Designing a minibinder against ribonuclease H

The target was ribonuclease H from Oikopleura dioica, and the sequence used may represent a single domain of the protein. The site was a largely helical surface with neighboring loop and strand residues. All structures and outcomes here were computed rather than measured, so experiments might show different effects on binding.

Target sequence: MPFVERYDRLWVDENDYLRDRRGWFICYTDGSCKGNHQRGIRFSGSGVHFGYRKEIIRPCHTYNPRVSTNQHAELKAALLAIRHAEKYNLDRLQIRTDSQFLIDMIPHRSYGGNMVSHLAEIVDEISYLMNYVDVEFVHVPAHRNENGNDRADYLAKRAADIHRERSLQ

Starting binder, 70 residues: MEELLEYARRGPRSLAGFRRLLAMINEYVNELGRAEGLSPAEARRRYPDVYRIALKEVREAVRRRRAAAQ

The predicted pose of the binder on its target:
């Protein structure tokens, strides 16, 4: 049987949020980064999909190629999802991601390593918010054509495109 | 250690308060490392349990607060 049968069926609640059978809010997050950092050309953005009427497209805030990275975009997407959950009282949130970096970084934040300050700030805010929102991270395979993960990928790529478009203005 | 755990057990109610706790943890860990001739980075690798213990106290404090508010 395909891997699809290993995930709970989702339904859309009265406020347009995806929910699983336990009543957890479900979202999909992704980051996208385009360009070549060796040429100083990096466009990136973050996407979050809580449901088709509850989506976030967030271009990177800077053109500094050391900040505008896939890792930053992926962490920012998770932060945006958790901020949203805290703001709108989504008390139990499952974040679905194809990012092993996210899965490894947030639950097992390295205290013996040197993390660049802009990533550390995001991780620290996520850690703070997770005291108030019950969050679980679930890894989903990138190439399984799961509709929610494909949508988050699209939103992140659109965010990176907006980041690039703004640089031409 | 006692001061930072007391602060953690109050359950900081803001990001700024939480970052203050992280700064307290970092200062304590740096102190422990200096006693062993360690750099701050080396100290953080040597004493990971200080972070784990303090952050667990925050989570437990927030959980108690939410239970009391029901």
């Amino acid at each position: 049987m395909p891997f699809v049968e290993r995930y709970d069926r989702l339904w859309v609640d009265e406020n347009d949020y995806l929910r699983d059978r336990r009543g957890w809010f479900i979202c999909y997050t992704d980051g996208s980064c385009k360009g070549n950092h060796q040429r100083g050309i990096r466009f990136s953005g973050s996407g979050v999909h809580f449901g088709y009427r509850k989506e976030i497209i967030r271009p990177c805030h800077t053109y500094n190629p050391r900040v505008s990275t896939n890792q930053h975009a992926e962490l920012k997407a998770a932060l945006l999802a958790i901020r949203h959950a805290e703001k709108y009282n989504l008390d139990r949130l499952q974040i679905r991601t194809d990012s092993q970096f996210l899965i490894d970084m947030i639950p097992h934040r390295s205290y013996g390593g040197n993390m660049v300050s802009h990533l550390a700030e995001i991780v620290d805010e996520i850690s703070y918010l997770m005291n108030y929102v019950d969050v679980e991270f679930v890894h989903v395979p990138a190439h399984r054509n799961e509709n929610g993960n494909d949508r988050a990928d699209y939103l992140a790529k659109r965010a990176a495109d907006i980041h690039r478009e703004r640089s031409l203005q | 250690m006692e001061e930072l755990l007391e602060y953690a057990r109050r359950g900081p109610r803001s990001l700024a308060g939480f970052r203050r706790l992280l700064a307290m943890i970092n200062e304590y860990v740096n102190e422990l490392g200096r006693a062993e001739g360690l750099s701050p980075a080396e100290a953080r690798r040597r004493y990971p349990d200080v972070y784990r213990i303090a952050l667990k106290e925050v989570r437990e404090a927030v959980r108690r607060r939410r239970a009391a508010a029901q």

In the starting model, Leu15, Phe18 and Leu22 of the binder's second helix lay against the target stretch from Asp124 to Tyr128. From the third helix, Tyr51 and Leu55 met target Tyr111, while Val62 and Arg66 reached target Tyr132. Each variant carried one replacement in the binder and was compared with the parent, the best design up to that point.

The Leu55 to Ala variant underperformed the parent in predicted binding. Leucine had rested against target Tyr111, whereas alanine made no lasting contact. Binder Val58 now met target Asn131, but apparently did not make up for the lost nonpolar surface.

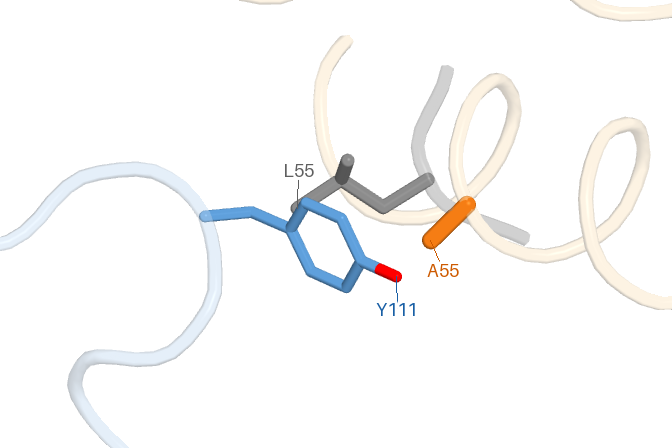
Leu55 to Ala beside target Tyr111, with the old side chain in gray, the new one in orange and the target in blue. These views use one predicted model apiece and draw its polar contacts as dashes; the description keeps to bonds found in a majority of the models.

Against the target, the Pro48 to Val variant was predicted to perform better than the parent. Neither residue held a steady target contact, but binder Arg44 gained packing against target Gly112, and binder Arg59 formed a salt bridge with target Asp134. Removing a proline from within the third helix may have let that helix settle more favorably. Val48 was carried forward.

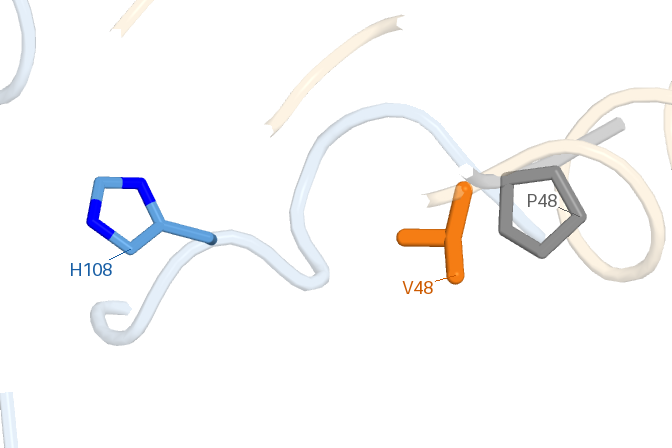
Pro48 to Val, shown with target His108.

The Ala41 to Ser variant was modelled to bind about as tightly as the parent, and was not kept. Alanine in this loop had only grazed target Asn114, and serine made no persistent contact. Binder Arg44 lost its packing against target Tyr111 at no evident cost.

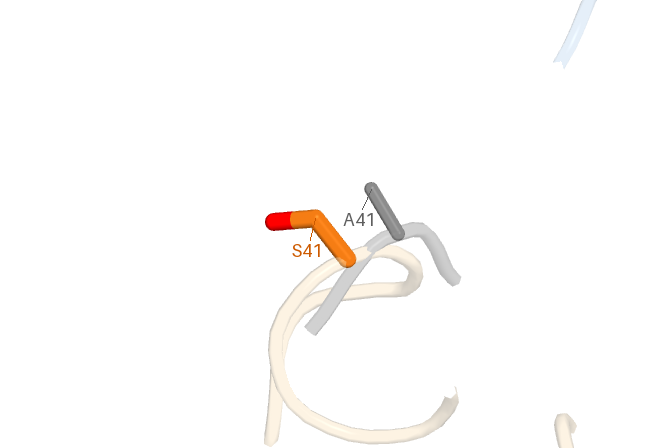
Ala41 to Ser, with the old binder laid onto the new pose and no target residue close enough to draw.

Phe18 to Leu, compared with the parent, came out far worse in the prediction. The phenyl ring had lain against target Ser127 and Tyr128, and with leucine the binder could not be placed reliably. This patch probably needed a broad aromatic face that a smaller, branched side chain could not supply.

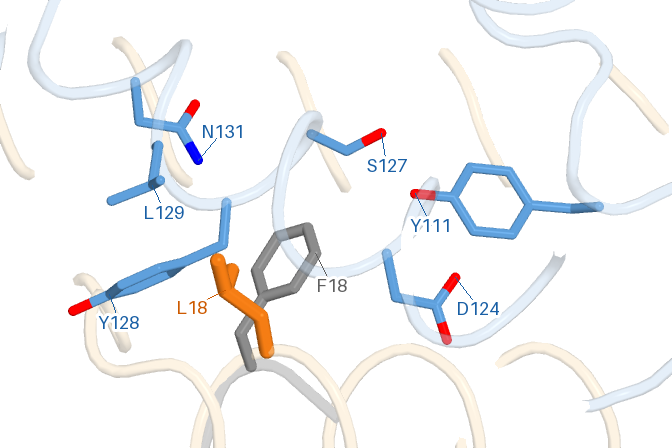
Phe18 to Leu laid onto the parent's pose, among target residues including Asp124, Ser127 and Tyr128.

With Arg44 changed to Ile, predicted binding was far worse. Arginine had packed against target Tyr111 and Gly112, while the variant had no dependable pose. Isoleucine branches close to the backbone, which may have been awkward near the start of the third helix.

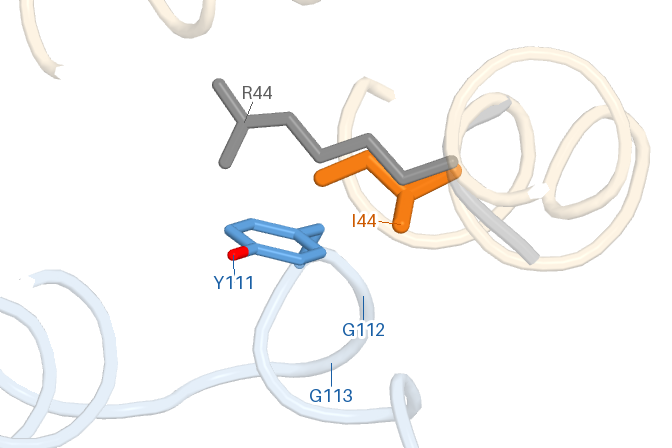
Arg44 to Ile laid onto the parent's pose, near target Tyr111, Gly112 and Gly113.

When Leu55 to His was introduced, the modelled complex was weaker. Histidine gave up the packing against target Tyr111 and only brushed target Arg109, Ser127 and Asn131. Binder Val58 and Arg59 gained contact with that asparagine, but the salt bridge from Arg59 to target Asp134 disappeared, as did a hydrogen bond from binder Arg65 to target Tyr132. Together with the alanine result, this suggested a preference for nonpolar bulk at position 55.

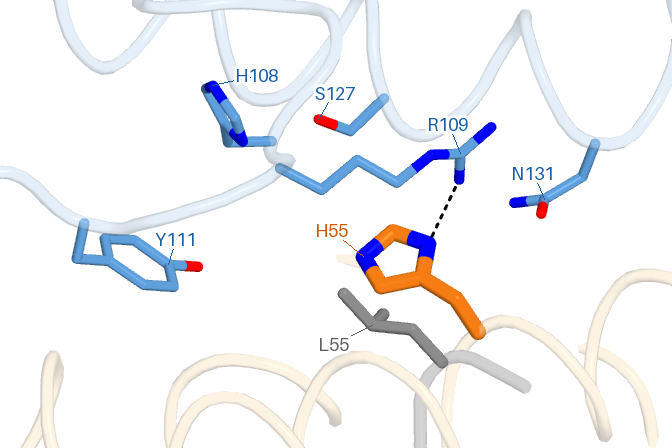
Leu55 to His, with target His108, Arg109, Tyr111, Ser127 and Asn131.

The Ala41 to Val variant's computed binding paralleled the parent's, so alanine stayed. A glancing contact with target Asn114 gave way to equally light ones with target Gly112 and Gly113, and binder Arg44 stopped packing against Gly112. Neither a small polar nor a branched nonpolar replacement had mattered here, as might be expected at the rim of an interface.

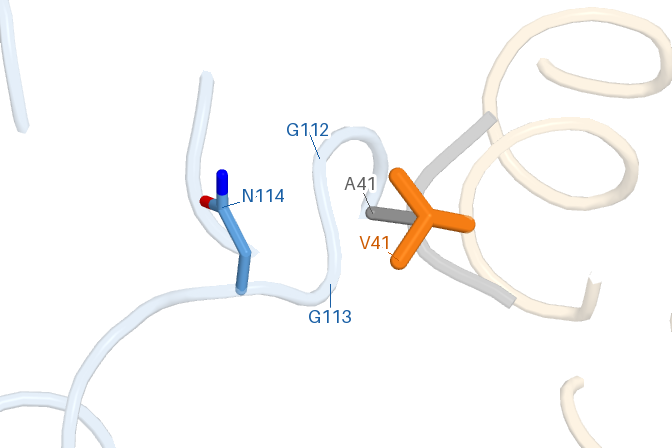
Ala41 to Val beside target Gly112, Gly113 and Asn114.

The Leu22 to Gln variant performed far worse than the parent in the model. Leucine had fitted against target Tyr111 and Asp124, whereas glutamine scarcely reached the aspartate. Binder Arg19 lost its hydrogen bond to the backbone of target Glu121, and binder Arg59 lost its salt bridge. Binder Arg44 traded packing against Tyr111 for a hydrogen bond to the backbone of target Gly112. A polar amide in this packing position seemed to disturb the seating of both helices.

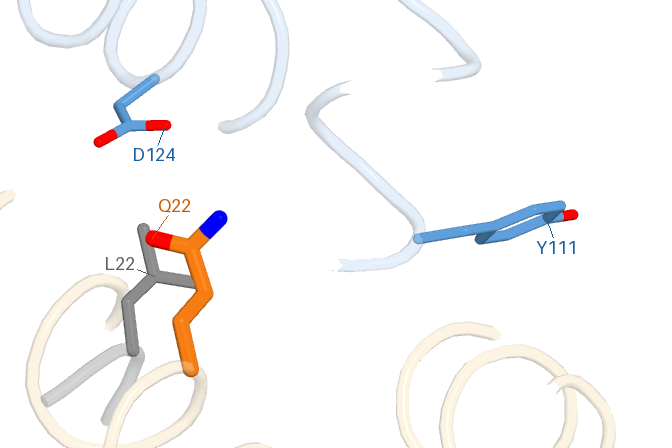
Leu22 to Gln, with target Tyr111 and Asp124.

The Arg59 to Ala variant was predicted to bind far less tightly than the parent. Arginine had both paired with target Asp134 and donated a hydrogen bond to the backbone of target Met130. Alanine, short and uncharged, could do neither and merely skimmed target Asn131, which probably accounted for much of the decline. Binder Arg44 also lost its packing against target Tyr111, and binder Arg65 its hydrogen bond to target Tyr132.

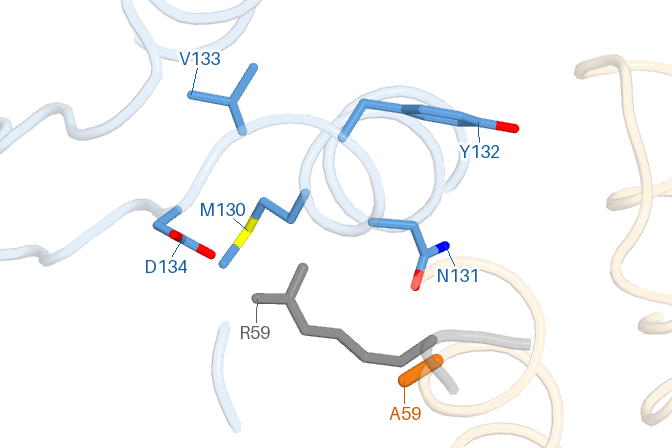
Arg59 to Ala beside the target stretch from Met130 to Asp134.

Arg44 to Pro, set against the parent, gave better predicted binding. Proline kept the contact with target Gly112 but not the one with target Tyr111, so contacts alone did not explain the gain. Proline often suits the first turn of a helix, and it may have steadied a backbone shape that isoleucine did not. Pro44 joined Val48 in the parent.

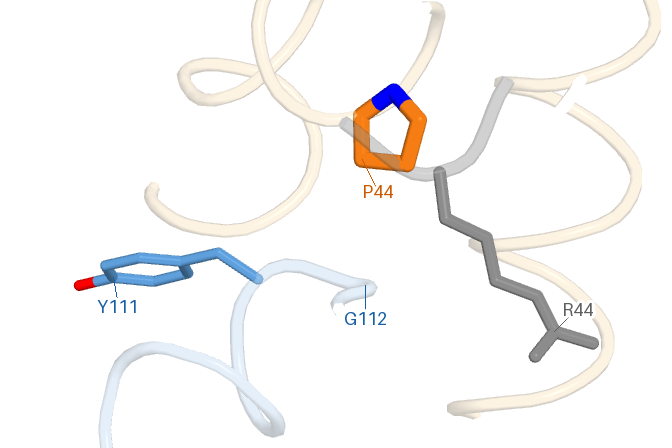
Arg44 to Pro, with target Tyr111 and Gly112.

Under the Arg66 to Met replacement, computed binding was far worse. Arginine had lain against target Tyr132 and hydrogen-bonded to its backbone, and no convincing complex emerged with methionine. Methionine offers a long, flexible chain but no side-chain donor, suggesting that the charged, hydrogen-bonding tip mattered.

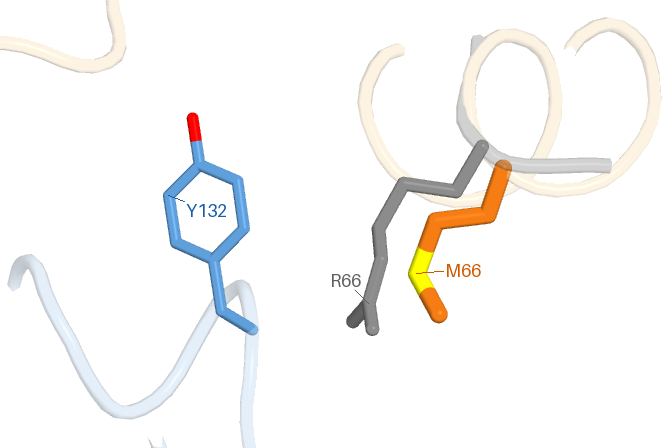
Arg66 to Met laid onto the parent's pose, beside target Tyr132.

When Arg13 to Glu was introduced, predicted binding was essentially no different, and the parent was retained. Both residues hydrogen-bonded to target Tyr128 through their own backbone, which likely explained why reversing the charge was tolerated. Binder Arg52 picked up a contact with target Tyr111 without clear benefit.

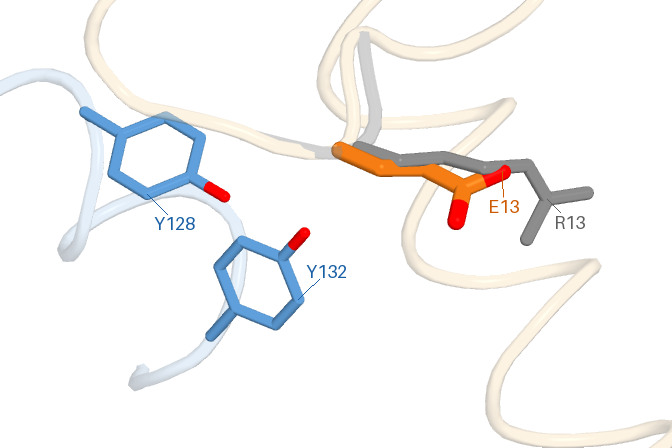
Arg13 to Glu, with target Tyr128 and Tyr132.

The Arg66 to Tyr variant underperformed the parent by a wide margin in the prediction. Where arginine had engaged target Tyr132 through packing and a hydrogen bond, tyrosine left the binder's placement uncertain. A rigid ring with a hydroxyl apparently could not reproduce arginine's reach, charge and bonding geometry.

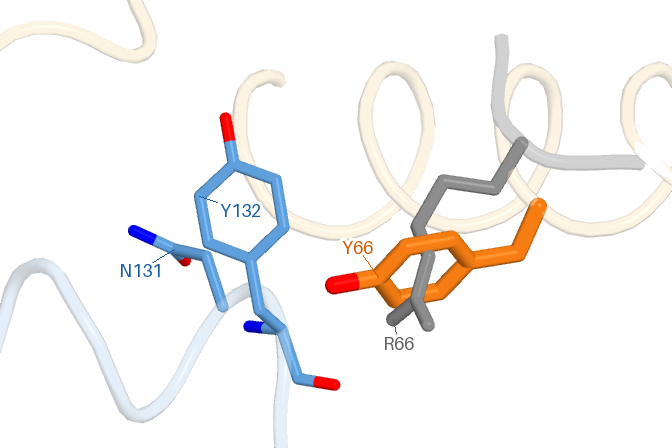
Arg66 to Tyr laid onto the parent's pose, near target Asn131 and Tyr132.

Against the target, the Val58 to Leu variant was computed to perform far worse than the parent. Valine had made only faint contact with target Asn131, yet leucine yielded no trustworthy pose. So small a contact did not explain the loss, though the longer side chain may have crowded the interface or the binder's own core.

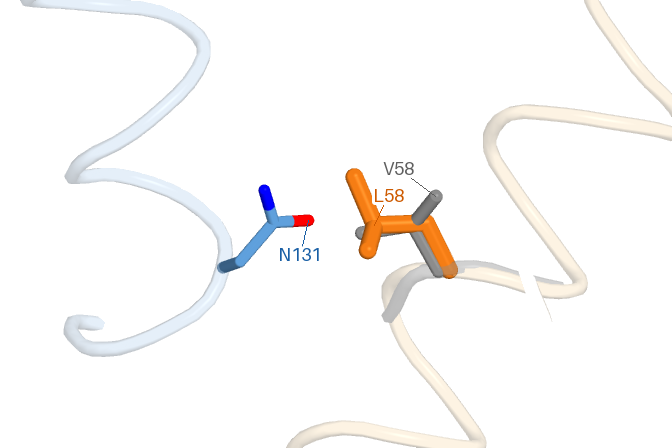
Val58 to Leu laid onto the parent's pose, beside target Asn131.

The Val62 to Ile variant was modelled to bind more tightly than the parent. Both residues sat against target Asn131 and Tyr132. Isoleucine kept valine's branching and added one carbon, which plausibly filled the same space more completely. Ile62 was carried forward.

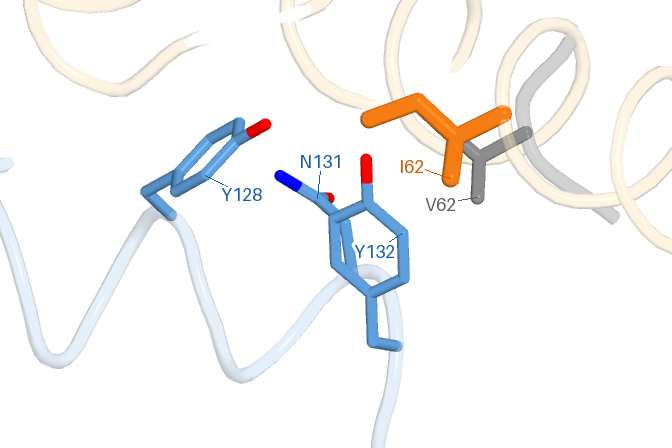
Val62 to Ile, with target Tyr128, Asn131 and Tyr132.

Arg66 to Met, now made in the parent carrying Ile62, again came out far worse in predicted binding. Arginine had still packed against target Tyr132 and bonded to its backbone, and the variant again lacked a reliable placement. The larger neighbor at position 62 evidently did not make the arginine dispensable.

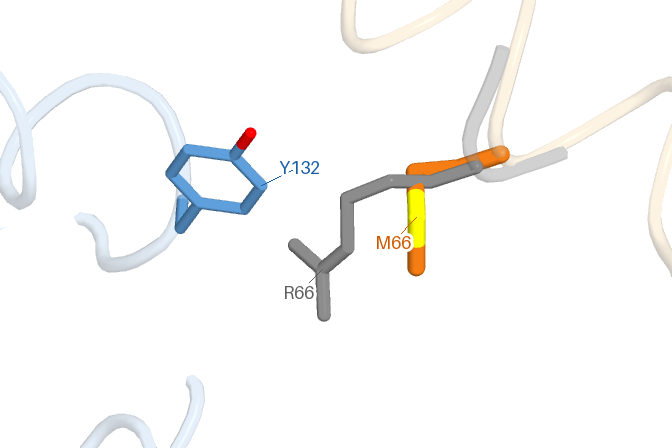
Arg66 to Met laid onto the pose of its parent, with target Tyr132.

With Pro44 changed to His, modelled binding was worse. Histidine still met target Gly112, as proline had. Binder Arg19 lost its packing and salt bridge with target Asp124, although it escaped the like charge of target Arg109 and gained a hydrogen bond to the backbone of target Glu121. Losing proline's backbone constraint may have shifted how the binder sat.

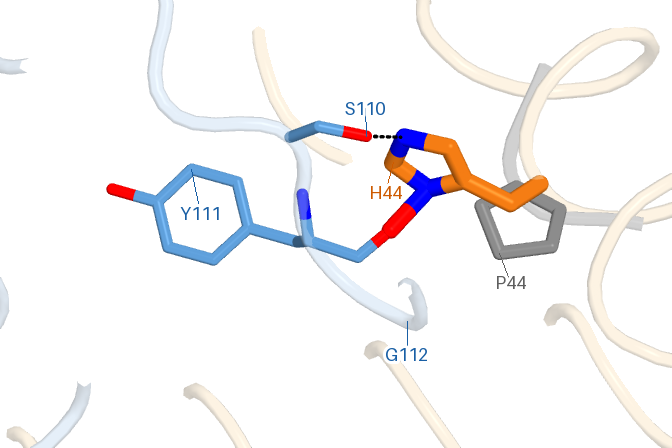
Pro44 to His, with the old binder laid onto the new pose, near target Ser110, Tyr111 and Gly112.

The best design combined Pro48 to Val, Arg44 to Pro and Val62 to Ile. It was predicted to bind far better than the starting design, with a confidently modelled interface.

Final binder: MEELLEYARRGPRSLAGFRRLLAMINEYVNELGRAEGLSPAEAPRRYVDVYRIALKEVREAIRRRRAAAQ

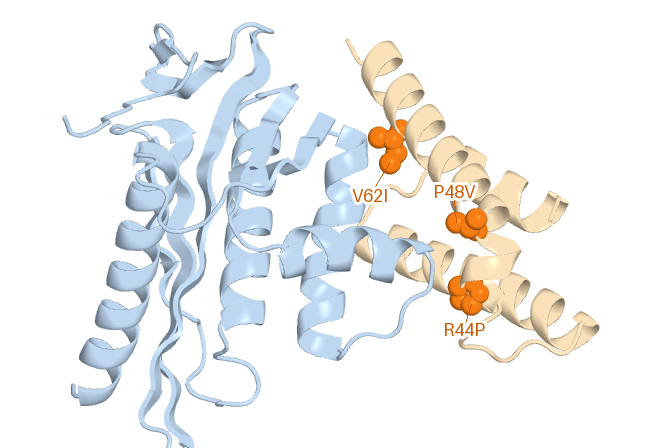
The final complex, with the target in pale blue, the binder in pale orange and the side chains that differ from the start as orange spheres.

On the binder's second helix, the predictions favored aromatic Phe18 against target Ser127 and Tyr128, and nonpolar Leu22 against target Asp124. On the third, they favored long, positively charged donors, with Arg59 reaching target Asp134 and the Met130 backbone, Arg66 reaching the target Tyr132 backbone, and branched Ile62 packed between them. Binder Leu15, Arg19, Tyr51 and Arg63 also lined the final interface but were never varied.

Around target Tyr111 and Gly112, the models preferred binder Pro44 near the helix start, Val48 in place of a proline further in, and leucine at 55. Binder loop positions 13 and 41 tolerated the replacements tried. The changes to avoid, as predicted, were shrinking the packing residues or making them polar, removing Arg59 or Arg66, enlarging Val58 to leucine, and placing isoleucine or histidine at 44.